Minibinder mutations against a Paenibacillus peroxiredoxin

The target was a thioredoxin-dependent peroxiredoxin from Paenibacillus.

Target sequence: MKPTLKSELEVQANMNASNSHAATVFENYLQDLRNKGAGKGLNLGDVAPDFTLEDATGKRITLSEELKKGPIILIFYRGEWCPFCNLQLKAYERIMSDIKSAGAQLIAISPQTPDHSLSQKEKQELSFIVASDHQNKVADMYNLKYTLPDFMHGILSKLPEINGDDSFELPVPATYVIDQNGRIIASVTDINHRTRMEPLEALEIVKSL

Starting binder sequence: MTIEDHLDEFFPPELEPFKKAVLEKIEEKGGNPTEQELGEIIAEAREEEDLEDSVIDPEEMAVVVMELMKEQNQ

Computed backbone of the complex, before any changes:
Amino acid sequence: MKPTLKSELEVQANMNASNSHAATVFENYLQDLRNKGAGKGLNLGDVAPDFTLEDATGKRITLSEELKKGPIILIFYRGEWCPFCNLQLKAYERIMSDIKSAGAQLIAISPQTPDHSLSQKEKQELSFIVASDHQNKVADMYNLKYTLPDFMHGILSKLPEINGDDSFELPVPATYVIDQNGRIIASVTDINHRTRMEPLEALEIVKSL
Amino acid sequence: MTIEDHLDEFFPPELEPFKKAVLEKIEEKGGNPTEQELGEIIAEAREEEDLEDSVIDPEEMAVVVMELMKEQNQ
Repeated sequence: MKPTLKSELEVQANMNASNSHAATVFENYLQDLRNKGAGKGLNLGDVAPDFTLEDATGKRITLSEELKKGPIILIFYRGEWCPFCNLQLKAYERIMSDIKSAGAQLIAISPQTPDHSLSQKEKQELSFIVASDHQNKVADMYNLKYTLPDFMHGILSKLPEINGDDSFELPVPATYVIDQNGRIIASVTDINHRTRMEPLEALEIVKSL
Repeated sequence: MTIEDHLDEFFPPELEPFKKAVLEKIEEKGGNPTEQELGEIIAEAREEEDLEDSVIDPEEMAVVVMELMKEQNQ
């Protein structure tokens, strides 16, 4: 039986913070971000805001047009530099043939420039739509934006080049399943990047539509 | 416990060169870098040691290193 995404994320988390003190320090930082307004996403039953973005291949992708083809799994992620995001995207790629067979598509959105999104898509051999959300405009419509505190700017000093702006804003990681009526029927949103919707759970939901 | 001891507990042995680079750069700032300077130090050390983003989350790394520096300076 293949490992769950949760178990893969836990292995990755233990490599990043292998003792309880370090884990507590990081959770306190995340709680401070929540208190300062880090977005909580949208709720079950909400109408998914429509958008048009450039995908990694230079094509314009409009959510409402893609929904005519079937339900959509929509992923907001931070970028290729995020190891937890890479585990998530890889986990969904492993079942993309099943997702497509169920009549669904996957759209993964990050603030990375189209060049970086294309590089990621090719390097990681991702078959689904990878789109660039310049300045987190779509993430903001989904109430997913957070701003890195000033002390993080040096640590993530390459972020302006990766995202093509100097905002130091990132999306709160989130996964939505959206039905063809544009309604959010499943969601996981957590600024703690260790919590993501299981690919098999998303698959079962789209199969039930 | 020293900052070096905390970093040993936190990072795997494969990252010993990175840890030493961070500690060396902290010393170059007189042992008490500002938060901005510490962020730059971590970014420089990651680049010098050719660490891939997929190995360690830089946001989490920075938070932990920052807190351990505060504990060392108590």

All structures, and all gains, losses and neutral effects, were computed rather than measured.

The first candidate, H6Y+P58L, was expected to be a stronger binder than the starting design. In binder helix 1, Y6 reached target A22, whereas histidine had no lasting partner. In helix 4, L58 only grazed target I155 and L156, giving up proline's packing against W81 and L156. Neither mutation was tested alone. The pair became the template, the best design so far, on which further mutations were made.

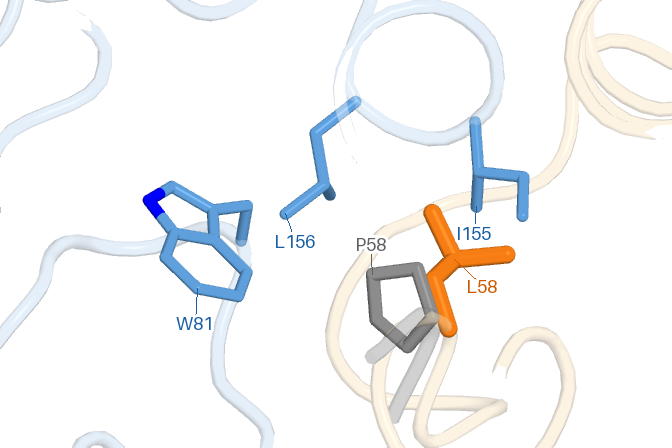
P58L beside target W81, I155 and L156, with the old side chain gray, the new one orange and target residues blue. Only one of the repeated predictions is pictured each time, with dashes for its possible hydrogen bonds; a bond that most other predictions lack is treated as absent in the text.

F11L, in a binder loop, was predicted to be beneficial and was kept. Phenylalanine had brushed target N16, while leucine made no persistent contact. Elsewhere, binder S54 gained packing against target W81, so the benefit may have been indirect.

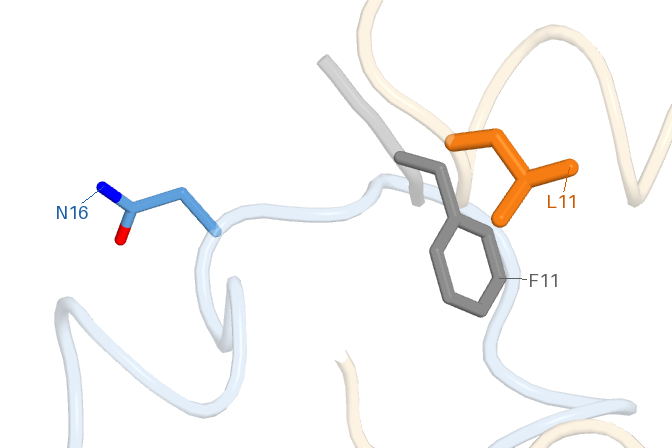
F11L near target N16.

E9L+A43H was predicted to be neutral, and the template stayed. Packing by binder position 9 moved from target A17 to N19, while H43 in helix 3 remained as marginal to the interface as alanine had been.

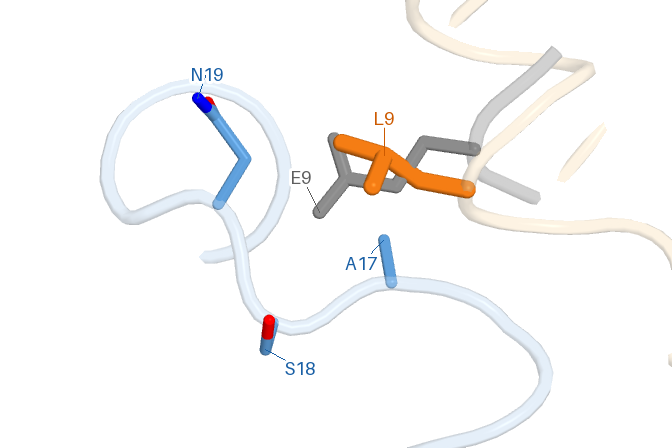
E9L with target A17, S18 and N19.

With G39Y+I42A in helix 3, predicted binding was much weaker, and the pair was dropped. Y39 hydrogen bonded to the backbone of target D150 and F151 and lay against F151, G154 and I155, but A42 lost most of isoleucine's contact with I155. The smaller hydrophobic side chain, or the strain of accommodating tyrosine, may have outweighed the new bonds.

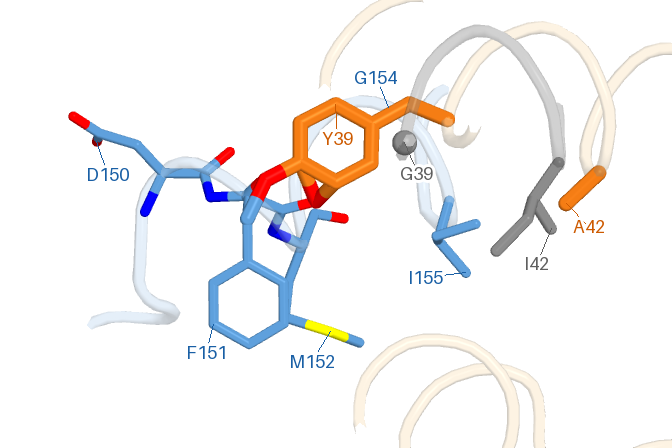
G39Y+I42A with target D150, F151, G154 and I155.

S54E+E59D+E67Q left predicted binding about the same and was not adopted. In helix 4, the shorter D59 kept the salt bridge to target R78 but exchanged contact with Y29 for F26 and H193, suggesting that charge mattered more than reach. Binder Q67 still rested on target V25, while loop residue E54 lost serine's contact with target W81.

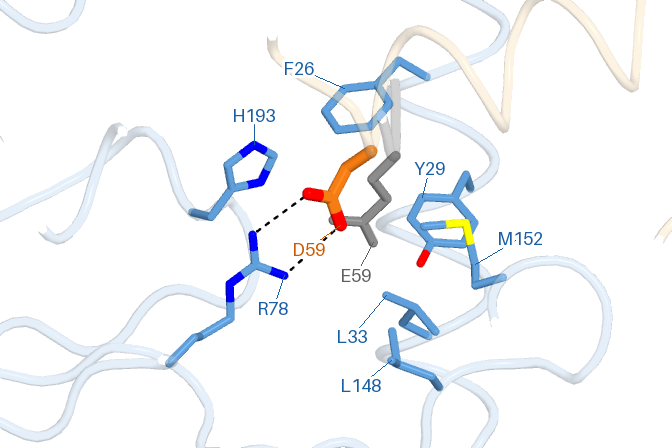
E59D among target F26, Y29, R78, M152 and H193.

The predicted effect of I56L+E59P was negative, so the template stood. Binder position 56 skimmed target P83 either way. P59 met target M152 and L156 but could form neither the R78 salt bridge nor the Y29 hydrogen bond. That loss was a plausible cause, and proline can also disturb a helix.

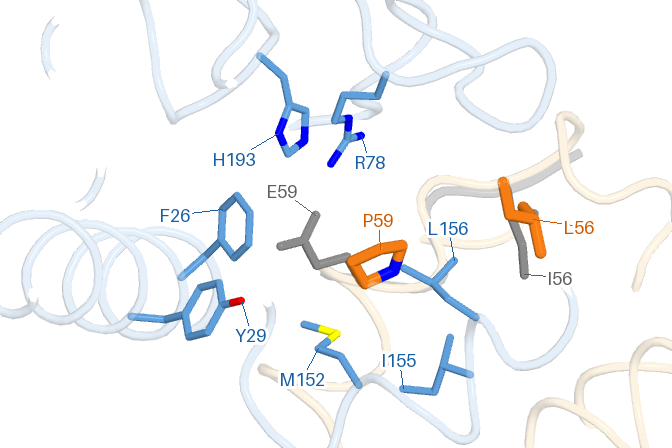
I56L+E59P with target Y29, R78, M152 and L156.

A43D+V63L+E71K was predicted to destabilize the complex and was discarded. In helix 4, L63 traded target F26 for M152, and K71 lost glutamate's hydrogen bond to target H21. Binder D43 hardly reached target K158. A poorer fit against the aromatic patch or the missing bond could have been responsible.

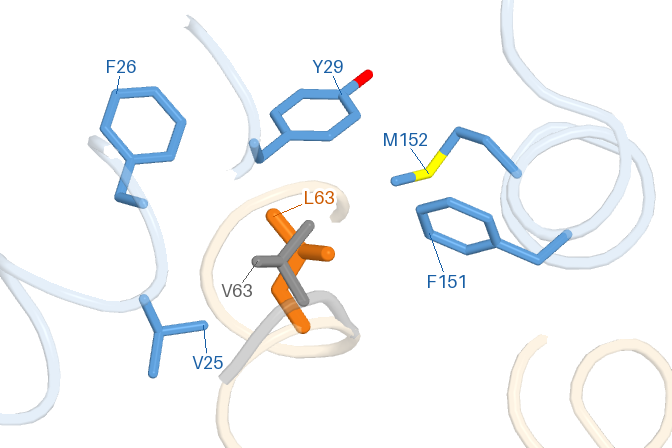
V63L against target F26, Y29, F151 and M152.

Q36L alone had a neutral predicted effect and was set aside. This helix 3 position went from no regular contact to a light touch on target D150 and F151, probably burying little of the leucine.

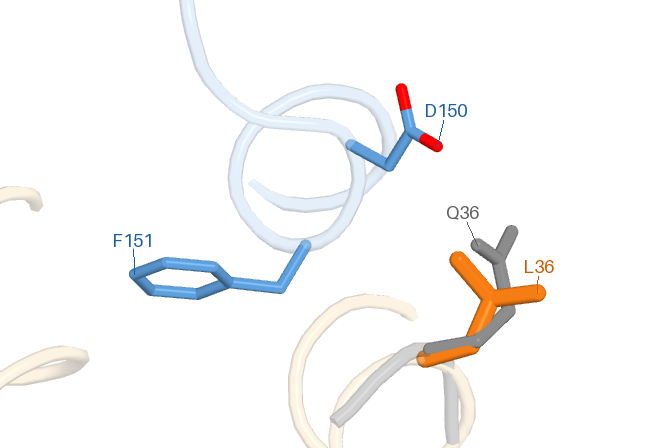
Q36L near target D150 and F151.

G39Q+E40K+M66L was predicted to stabilize the complex and became the template. Q39 hydrogen bonded to the backbone of target F151 and packed against F151 and G154, which glycine had scarcely reached. K40 stayed clear of the target, and L66 in helix 4 preserved methionine's hydrophobic contact with F151. The individual contributions were not separated.

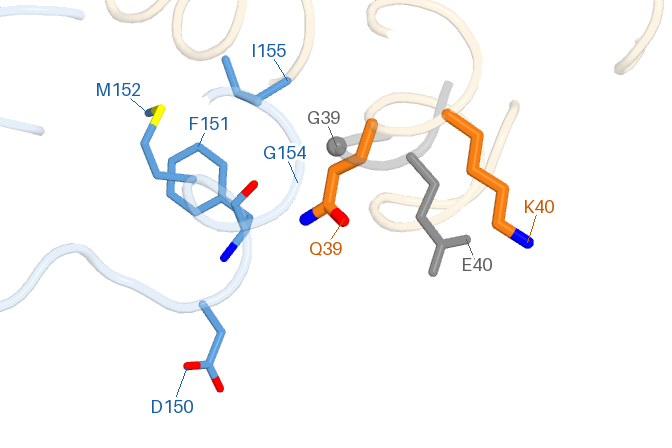
G39Q+E40K with target F151, G154 and I155.

For S54N+E60Q, predicted binding was essentially unchanged, and the template was retained. N54 added target P83 to its W81 contact. In helix 4, Q60 stayed against target F26 and replaced the salt bridge to R194 with a hydrogen bond, suggesting that an uncharged polar group of similar length could serve.

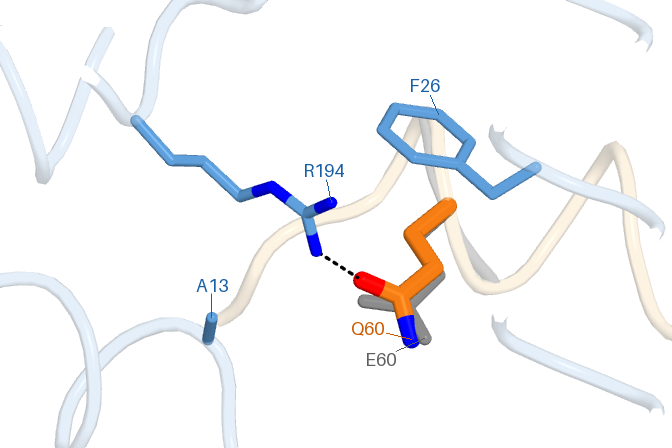
E60Q with target A13, F26 and R194.

E9T was predicted to be neutral and was not carried forward. Threonine lost the hydrogen bond to target N19 but kept the backbone bond to N14, so the glutamate side chain apparently contributed little.

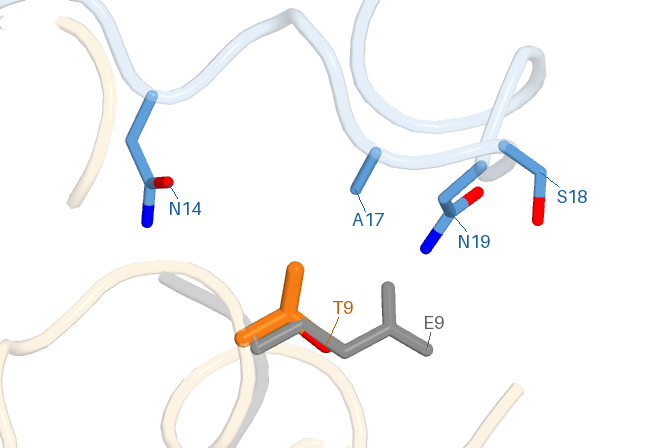
E9T beside target N14 and N19.

F10N+R46V+L66V was expected to be a far weaker binder and was rejected. In helix 1, N10 exchanged a backbone bond to target N14 for contacts with M15 and S18. V46 in helix 3 removed a positive charge near target K158, but the shorter V66 no longer reached target F151. Losing hydrophobic bulk at binder positions 10 and 66 may have outweighed any relief from repulsion.

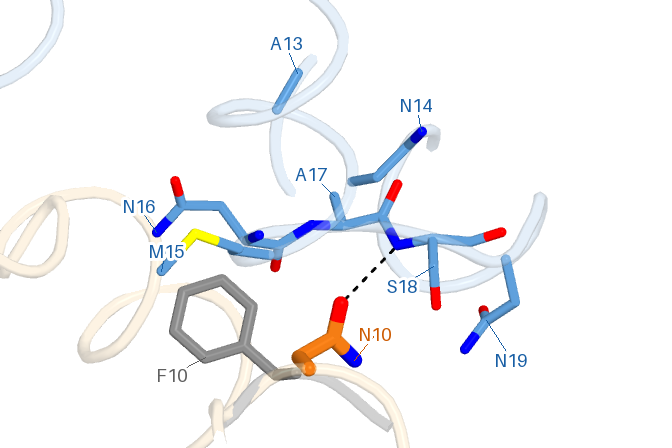
F10N with target N14, M15 and S18.

L11Q+D57Y+A62L was predicted to be strongly deleterious and was not kept. In helix 4, D57 had touched target F84, hydrogen bonded to H193 and paired with R194; the bulky, uncharged tyrosine turned to Q12, M15 and N16 instead. Binder L62 added target F151 and M152 to its I155 contact, while Q11 remained peripheral. The binder also shifted on the target, making the cause hard to assign.

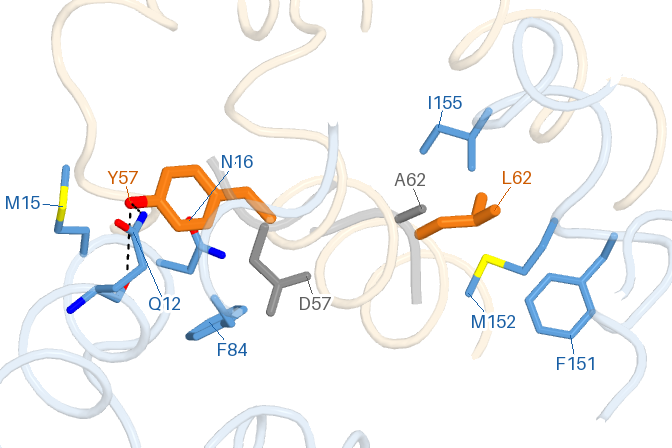
D57Y+A62L with target Q12, M15, N16, F84, F151 and I155.

Predicted binding was stronger with Q39G+L51V+D53L, which became the template. Restoring G39 gave up the bond to the target F151 backbone. In the binder loop, V51 made no lasting contact, and L53 left target W81 for a glancing contact with M15. These local losses did not explain the gain. It may have come from a shift in the binder's placement, which brought binder Y6 into a hydrogen bond with target N16, and F10 against target M15 and N16.

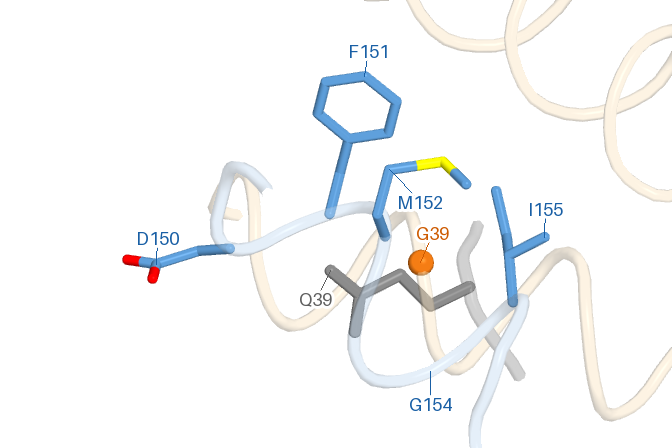
Q39G near target F151, G154 and I155.

G39D+A43L+E60D had a large negative predicted effect and was dropped. D39 hydrogen bonded to the backbone of target G154 and I155, L43 stayed marginal, and D60 kept target F26 and R194. These contacts offered no clear explanation, although binder I42 lost its packing against target I155, and partly burying a charge at position 39 could have been costly.

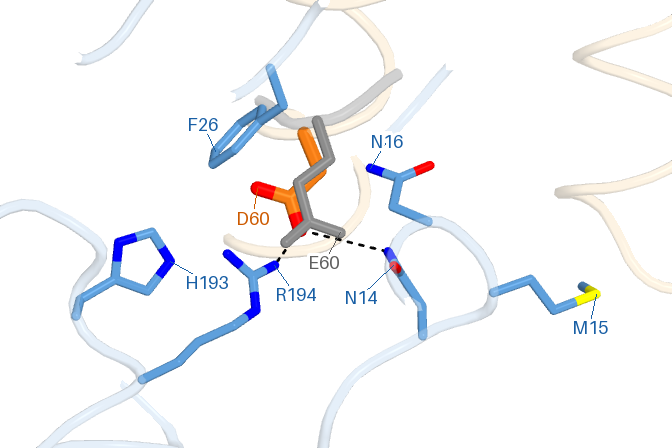
E60D with target N16, F26 and R194.

Q36L+I42F was predicted to be beneficial and entered the template. L36 packed against target H153, while F42 lost isoleucine's contact with I155. Binder V55 now met target I155, and binder E60 gained a backbone hydrogen bond to target N16. The earlier neutrality of Q36L hinted at an indirect role for F42, but that test had used a different template.

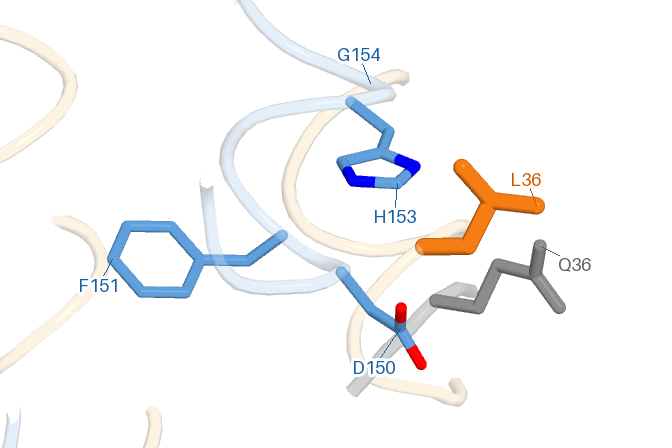
Q36L beside target D150, F151 and H153.

G39F+V63M+E71S was predicted to destabilize the complex greatly, leaving the template in place. The binder could not be positioned reliably, so its new contacts were unknown. The mutations may have crowded position 39, spoiled the fit of V63 against target V25, F26, Y29 and F151, or removed the bond from E71 to target H21.

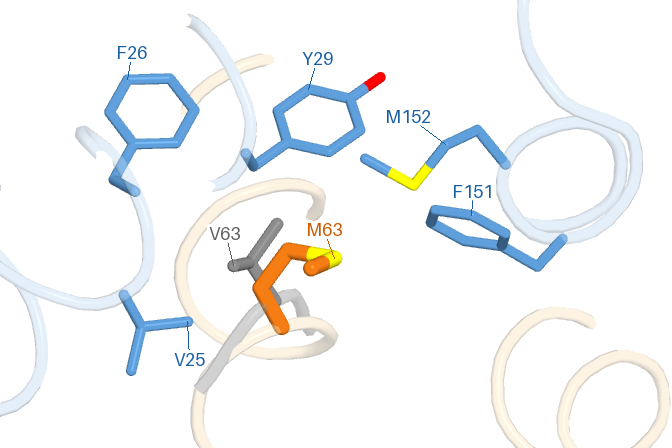
V63M with target V25, F26, Y29 and F151.

The predicted effect of E9Q+A43V was neutral, and neither mutation was kept. Q9 preserved the hydrogen bond to target N19, and V43 gained hydrophobic contact with target I155 without evident benefit.

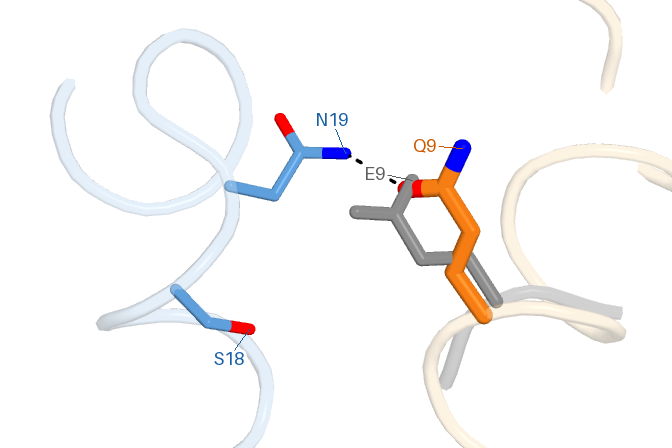
E9Q near target S18 and N19.

The best design overall was the template produced by Q36L+I42F. It carried H6Y+F11L+Q36L+E40K+I42F+L51V+D53L+P58L+M66L, had a confidently modelled interface, and was expected to be a much stronger binder than the starting design.

Final binder sequence: MTIEDYLDEFLPPELEPFKKAVLEKIEEKGGNPTELELGKIFAEAREEEDVELSVIDLEEMAVVVLELMKEQNQ

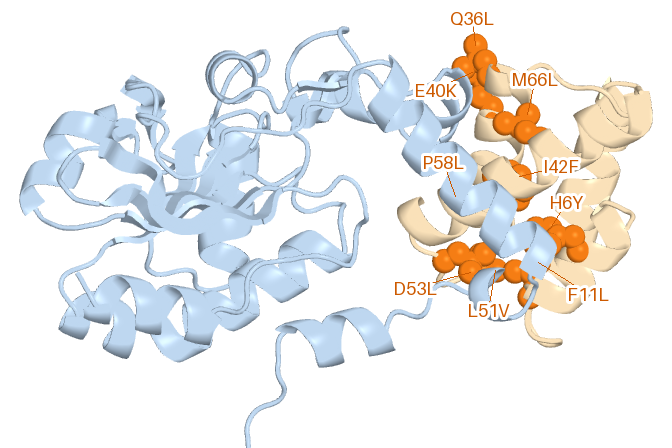
The whole final complex, with the target pale blue, the binder pale orange and side chains that differ from the start as orange spheres.

The predictions favored an interface carried by binder helix 4, with compact V63 against target V25, F26, Y29 and F151, a hydrophobic residue at 66 long enough to reach F151, and nonpolar V55 and I56 over target W81, P83 and F84. Around these, they favored an acid at binder position 59, glutamate or glutamine at 60 facing target R194, and glutamate at 71 facing target H21. Binder aromatics Y6 and F10 held the target segment around N16, and binder L36 met target H153, while position 9 tolerated varied side chains.

The predictions disfavored candidates with proline at binder position 59, tyrosine at 57, larger residues at 63, shortened side chains at 10, 42, 60 or 66, or an aromatic or aspartate at 39. Each of these came with other mutations, so they remained suspects rather than isolated causes.